The target is an AlpA family phage regulatory protein from Comamonas, or possibly one domain of it, and the binder is a 123-residue nanobody.

Target sequence: MEATWRLQAVVIRLPELLRTLGISRSTVYLKINPGSKYYDRKFPKPIKLGNKAVGWLLHDVVSYVNELKKGY

Starting nanobody: QVQLVESGGGLVQAGGSLRLSCAASGATSSITIMTWFRQAPGKEREFVAAVLWRSGRTTYLPSVKGRFTISRDNAKNTVYLQMSSLKPEDTAVYYCGGWAKDPSRPGVLYAYWGQGTQVTVSS

A model of the two together, with the target as the first chain:
């Protein structure tokens, strides 16, 4: 299971995240910032990909979207 | 508005194969993610597979990876779930779900669901 899970580790970058969620770059910043009025503790956390590069695990993004059905 | 219609379910022997289809109609240009879920009697609905509509990137429930393949045909607005090496524990109602952007409300996604198709795997 863990080895199979790691083989599924597809990472998407910010442009694809924005297109998939239909949100702006600034909205992502507001959702991940604990000090923000719009902080979303369930929002997928970025992962470091190297020097200054971040991405998101596809599975985390899909899981987040599937949980949004409760609100819309 | 988006409508989703599943098909391809049925009864199959363990070790067999089925191909599920999910045909999307309506405002399909706004679709961003298509997903298969399943629900067995007495269990919570379970994620099976998803595909990002534009890029084609996929992710799978670990227990089905290698046995199931999600794919899309953008020209037909259809998503497929090719299931092989089926096991009795794969018995469930399979649901197609889709997420679409609202062009007039940035940051809003609408979920659309089909009515499901029964898959029964006999031992």

The site spans two helical stretches of the target, one carrying Glu16 and Thr20 and the other Leu58, Val62, Val65 and Asn66, along with loop residues such as Val10 and Gly22. Numbering is sequential along each chain and follows no antibody scheme. All structures and outcomes here are computed, not measured. Each variant is compared with the reference, the best design up to that point.

What impact does K101A have on binding strength?

Result: Predicted binding strength increases. Lys101, in the nanobody's CDR3, lies against target Gly22, which alanine only grazes. Elsewhere, binder Thr59 picks up target Val62, while binder Trp99 and Trp113 lose touch with target Lys69. The lysine has no salt bridge to give up, so it may be a long, charged side chain that contributes little. K101A is carried forward.

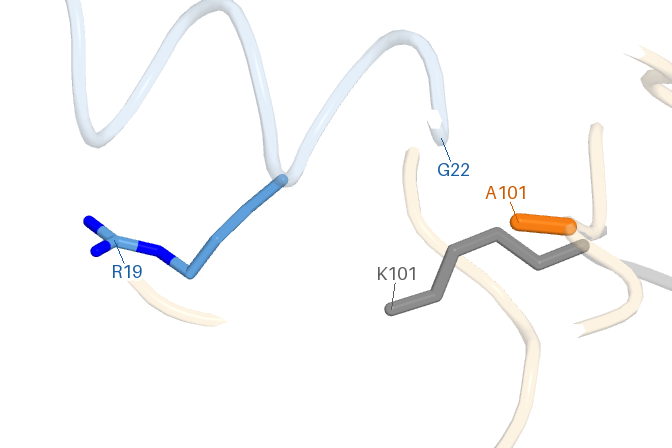
K101A near target Arg19 and Gly22, with the old side chain in gray, the new one in orange and target residues in blue. The close-ups each come from a single predicted structure, whose polar contacts are dashed; the text goes by what most predictions agree on, which may be fewer bonds.

How does W99L affect affinity for the target?

Result: Predicted affinity drops sharply. In the reference, CDR3's Trp99 rests on target Val65, Asn66 and Leu68. The leucine variant cannot be placed reliably on the target, so its contacts are unknown. Leucine has neither the broad ring nor the hydrogen-bonding NH of tryptophan, and hydrophobicity alone seems insufficient here.

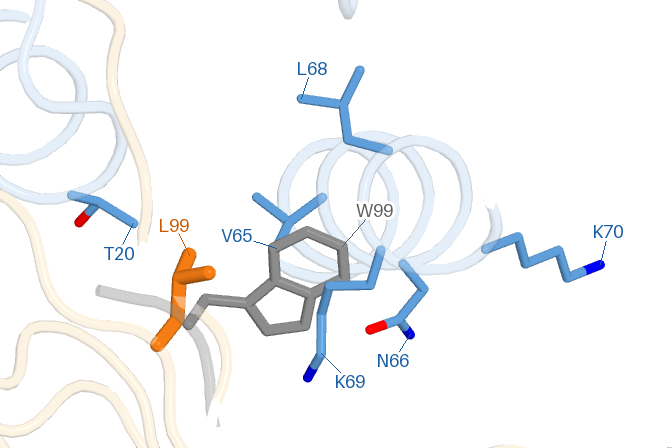
W99L with target Val65, Asn66 and Leu68.

Where does the L109Y variant stand relative to the reference?

Result: Behind it in predicted binding. Leu109 of CDR3 meets a hydrophobic patch formed by target Leu21 and Val65. With tyrosine, the modelled complex becomes uncertain. A rigid ring may fit this spot less easily than an aliphatic chain.

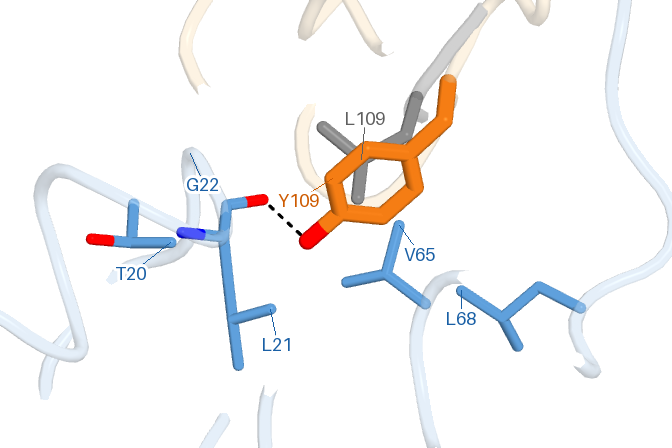
L109Y with target Leu21, Gly22 and Val65.

Is L52R likely to hurt the interaction?

Result: Yes, it is predicted to hurt badly. CDR2's Leu52 nestles against target Ile12, Glu16 and Leu58. Arginine could in principle pair with the glutamate, but no dependable binding arrangement emerges. The likely problem is a long, charged side chain between hydrophobic neighbors.

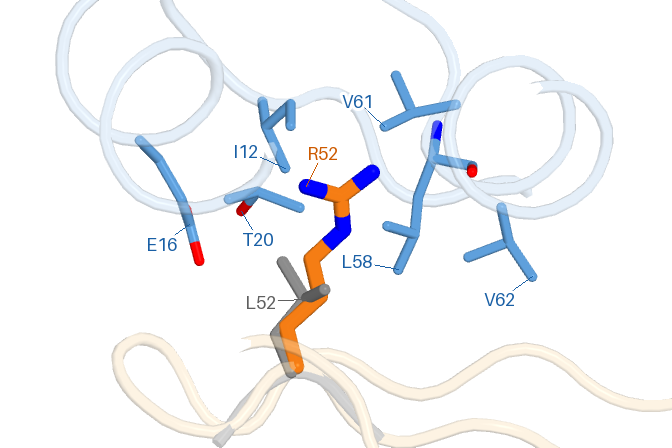
L52R, overlaid on the reference pose, with target Ile12, Glu16 and Leu58.

Does L109K strengthen or weaken the complex?

Result: Neither, according to the prediction. The lysine leaves Leu109's partners, target Leu21 and Val65, for target Gly22, and binder Gly107 loses its backbone hydrogen bond to that glycine. Meanwhile, binder Phe47 and Leu61 gain contact with target Trp5, and binder Ala111 with target Lys69. Gains and losses may cancel, with the flexible lysine adapting where tyrosine cannot. The reference keeps leucine.

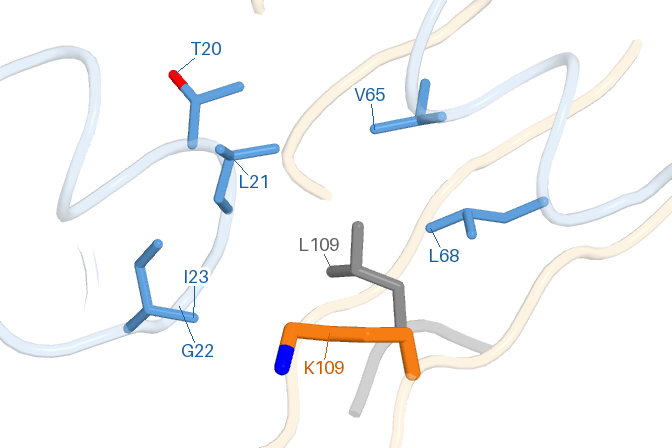
L109K with target Leu21, Gly22 and Val65.

What does T32Y+R57L do to binding strength?

Result: Computed binding strength falls steeply. CDR1's Thr32 sits against target Thr20 and hydrogen-bonds to its backbone. CDR2's Arg57 lies on target Val10 and forms a salt bridge with target Glu16. The variant has no trustworthy placement, but leucine cannot make that salt bridge, and tyrosine would hold its hydroxyl much farther out. Either change could be responsible.

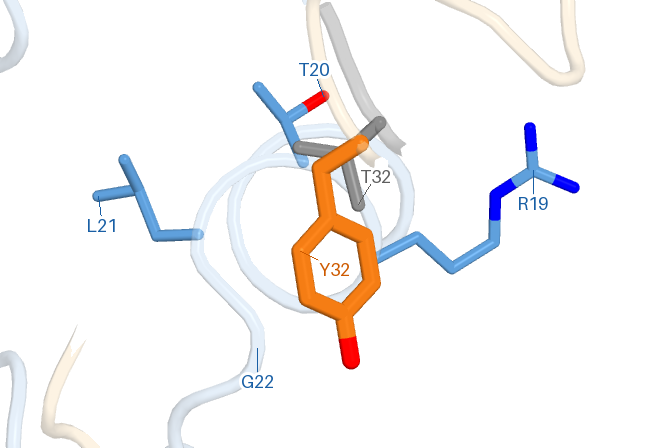
T32Y, from T32Y+R57L, with target Arg19, Thr20 and Leu21.

What is the effect of T32F+S55A on affinity?

Result: Predicted affinity is much lower. Both substitutions remove a hydrogen-bonding hydroxyl: that of Thr32, which reaches the backbone of target Thr20, and that of CDR2's Ser55, which reaches target Glu16. How the variant would sit is unresolved. Small polar residues plausibly suit this helix, though the two losses cannot be separated.

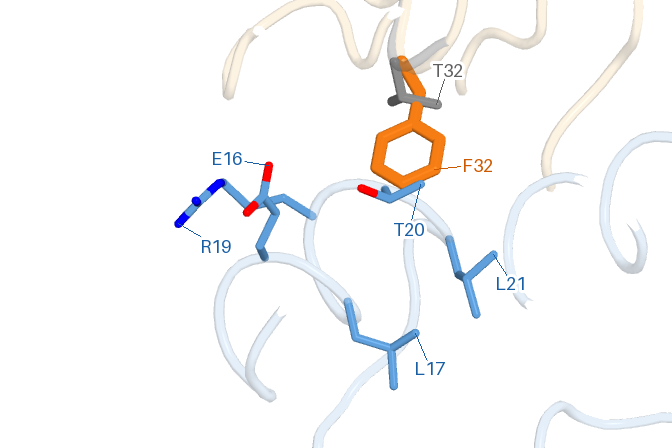
T32F, from T32F+S55A, overlaid on the reference pose beside target Glu16, Arg19 and Thr20.

How does S55K+T59N compare with the reference?

Result: It falls far behind in predicted binding, with no convincing docked structure. Lysine complements the charge of target Glu16, but may be too long to replace the short hydrogen bond from Ser55. Also in CDR2, Thr59 leans on target Leu58 and Val62, a hydrophobic surface that probably suits an asparagine amide less well.

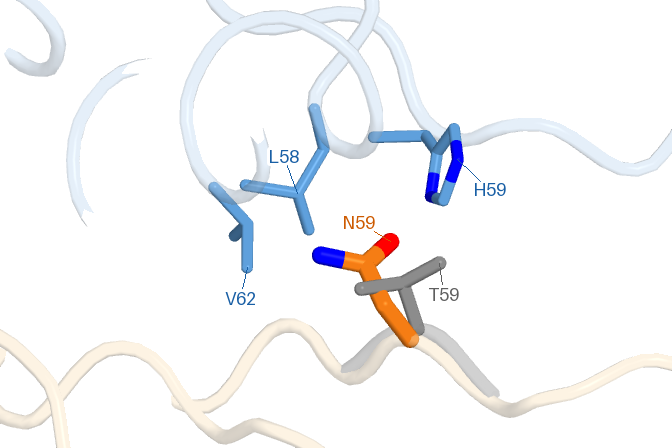
T59N, from S55K+T59N, overlaid on the reference pose beside target Leu58, His59 and Val62.

Would G107W+A111T harm the interaction?

Result: Yes, it is expected to. In CDR3, Gly107 makes a backbone-to-backbone hydrogen bond with target Gly22, whereas tryptophan lies against target Ile23 and Lys31. Ala111 has no steady partner, but threonine there reaches target Lys69, as does binder Trp99. These added contacts apparently fail to make up for the backbone bond, although either substitution could carry the cost.

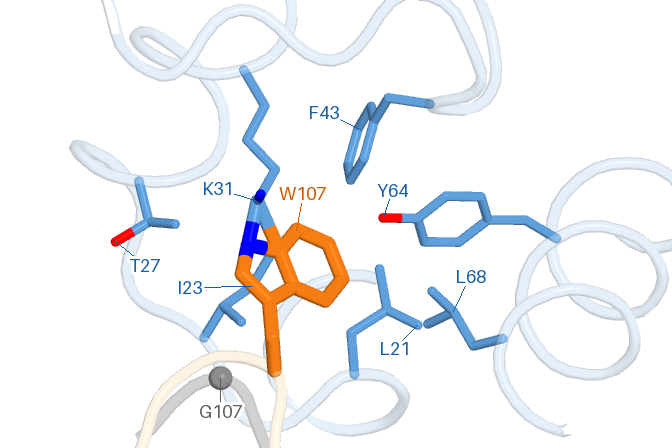
G107W, from G107W+A111T, with target Ile23, Thr27 and Lys31.

Is the complex stronger or weaker with T59S+G107K?

Result: Much weaker in the model, which leaves the nanobody's position in doubt. Serine lacks the methyl group that Thr59 can offer target Leu58 and Val62. Lysine at binder position 107 restricts the backbone more than glycine does and may disturb the bond to target Gly22. Both are plausible causes.

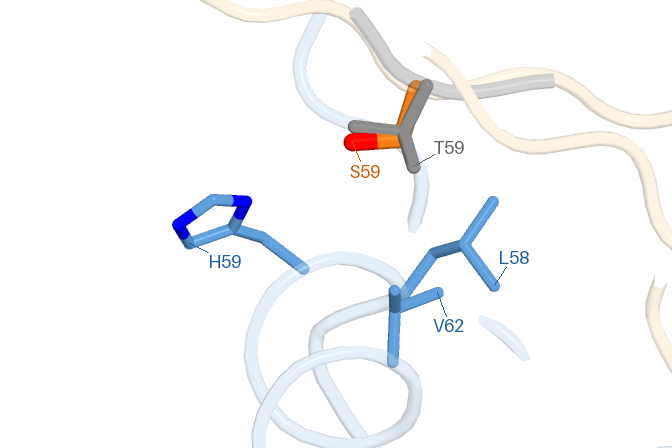
T59S, from T59S+G107K, with target Leu58, His59 and Val62.

How does binding strength respond to S30G+T58A?

Result: Predicted binding strength rises. Position 30 in CDR1 has no steady target contact as either serine or glycine. Position 58 in CDR2 only brushes target Val10 and Leu58, before and after. The visible change is next door, where binder Arg57 gains a hydrogen bond to the backbone of target Val11. Smaller side chains may let the loops settle differently, but neither substitution can be credited alone. Both join the reference.

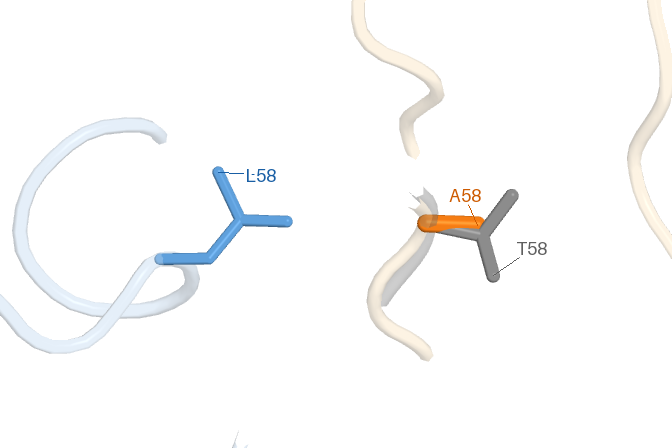
T58A, from S30G+T58A, with target Leu58.

What happens to affinity with A50Q+A58L?

Result: Modelled affinity decreases greatly, and no reliable complex is found. CDR2's Ala50 sits directly against target Val62, where a longer, polar glutamine probably lacks room. Leucine also adds bulk at binder position 58, beside Arg57, where alanine only skims target Val10 and Leu58. Either could crowd this part of the interface.

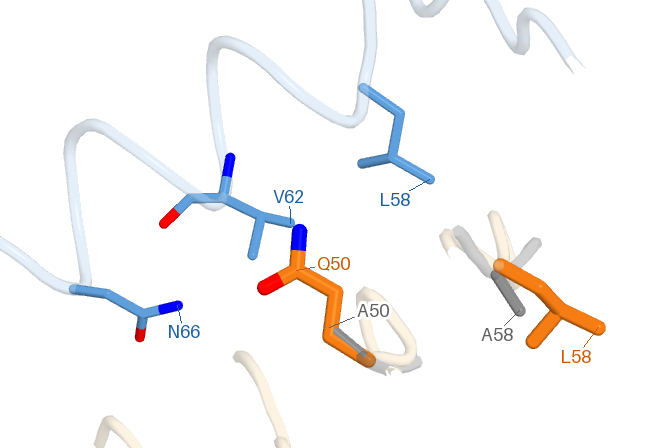
A50Q+A58L, overlaid on the reference pose, with target Leu58, Val62 and Asn66.

Where does G107R rank against the reference?

Result: Far behind in predicted binding. Glycine's backbone hydrogen bond with target Gly22 gives way to glancing contacts between arginine and target Gly22, Ile23 and Thr27. This substitution isolates the position, and it agrees with the tryptophan and lysine variants. CDR3 seems to need glycine's small size or flexibility to meet the target's backbone.

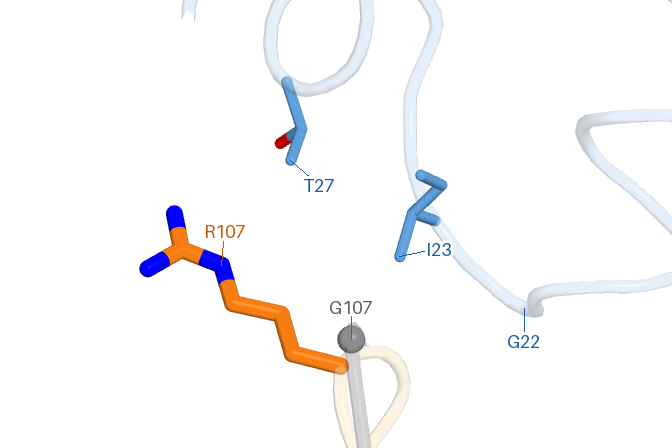
G107R with target Gly22, Ile23 and Thr27.

Is T35N+W99N likely to hurt the interaction?

Result: No, it is predicted to help. CDR1's Thr35 only grazes target Asn66, and its replacement lightly touches both that residue and target Val62. In CDR3, Asn99 keeps tryptophan's contact with target Val65 but lies less closely against Asn66. These contacts do not explain the gain. Amides may suit the surroundings of target Asn66, offering polar chemistry that leucine at 99 lacks, but the substitutions are only seen together. Both are carried forward.

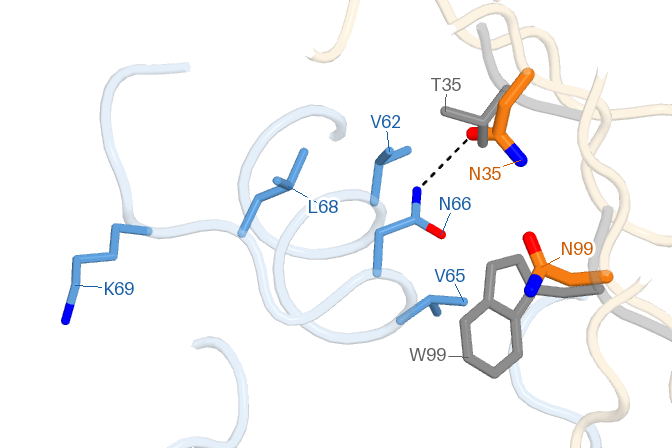
T35N+W99N with target Val62, Val65 and Asn66.

Does A111K strengthen or weaken the complex?

Result: It strengthens the modelled complex. Ala111 in CDR3 has no lasting contact, while lysine reaches just far enough to brush target Val65, Asn66 and Glu67. Attraction to the glutamate could contribute, although no salt bridge appears. The reference now includes Lys111.

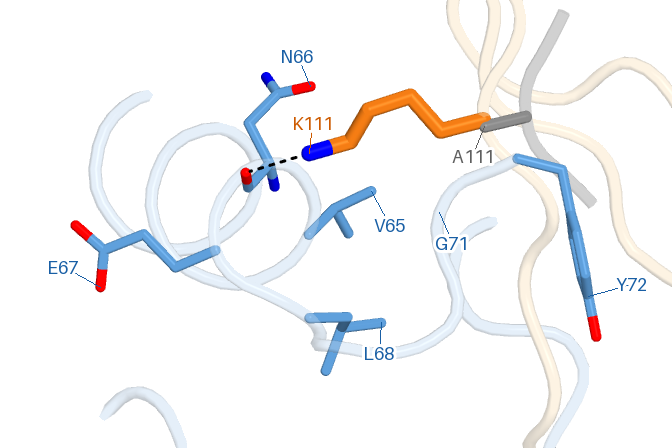
A111K with target Val65, Asn66 and Glu67.

What is the impact of P106S on binding strength?

Result: Predicted binding strength is essentially unchanged. CDR3's Pro106 just touches target Gly22, and serine makes similarly faint contact with target Gly22, Ile23 and Ser24. This peripheral position does not appear to depend on proline's rigidity. The reference stays as it is.

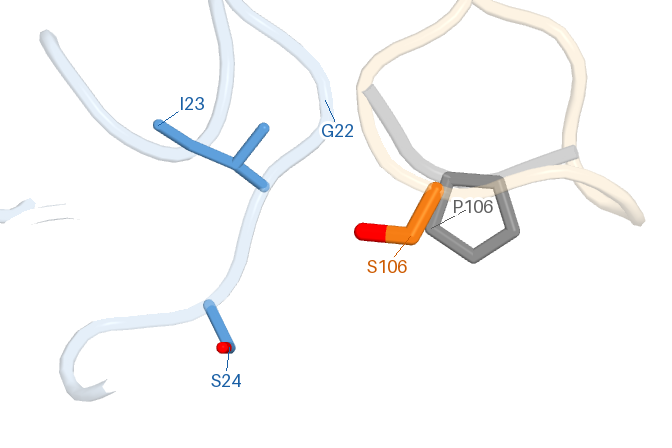
P106S with target Gly22, Ile23 and Ser24.

How does A58V+Y112S affect affinity?

Result: Predicted affinity falls substantially. Valine, like alanine, only skims target Val10 and Leu58, and CDR3 position 112 has no steady contact before or after. Binder Leu52 gains contact with target Ile12, but binder Arg57 loses its hydrogen bond to the Val11 backbone. That bond is also absent with threonine at 58, so a branched side chain may shift the neighboring arginine. Losing Tyr112 could equally unsettle CDR3.

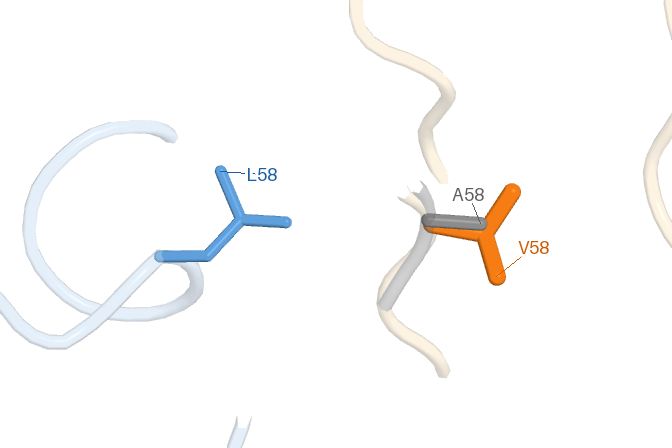
A58V, from A58V+Y112S, with target Leu58.

Where does N99F+Y112M stand relative to the reference?

Result: Behind it in computed binding. In the current reference, binder Asn99 rests on target Val65 and hydrogen-bonds to target Asn66. Phenylalanine touches both but cannot form that bond. Position 112 still has no steady partner, and framework Phe47 loses contact with target His59. The outcome fits a preference for a polar group at 99, though Y112M may share the blame.

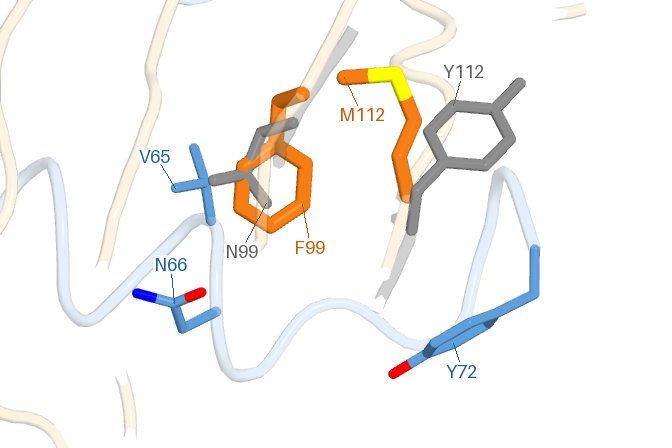
N99F+Y112M with target Val65, Asn66 and Tyr72.

The best design overall carries S30G+T35N+T58A+W99N+K101A+A111K. Its predicted binding is far better than that of the starting nanobody, and its interface is modelled with confidence.

Final nanobody: QVQLVESGGGLVQAGGSLRLSCAASGATSGITIMNWFRQAPGKEREFVAAVLWRSGRATYLPSVKGRFTISRDNAKNTVYLQMSSLKPEDTAVYYCGGNAADPSRPGVLYKYWGQGTQVTVSS

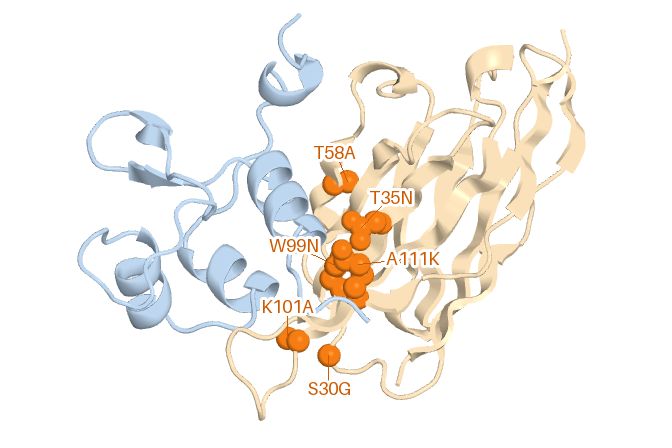
The final complex, with the target in pale blue, the binder in pale orange and the side chains that differ from the start as orange spheres.

So what does this target want from a binder? The predictions favor compact side chains against its hydrophobic surface: binder Ala50 on target Val62, and binder Leu52 and Thr59 on target Leu58. Binder Leu109 covers target Leu21 and Val65, although lysine is tolerated there. Framework Phe47 adds contact with target His59 and Val62.

Around that surface, they favor well-placed polar groups. Binder Thr32 bonds to the backbone of target Thr20, Ser55 and Arg57 engage target Glu16, and Arg57 also reaches the target's Val11 backbone. In the final model, binder Asn35 and Asn99 both hydrogen-bond to target Asn66. Glycine is preferred at binder position 107, where the backbone meets target Gly22, and alanine at 101 and lysine at 111 each improve the prediction on their own.

The clearest things to avoid are arginine at binder positions 52 and 107, leucine at 99 and tyrosine at 109. Paired substitutions also argue, less firmly, against aromatic rings at 32, larger residues at 50 and 58, and replacing Ser55, Arg57, Thr59 or Tyr112.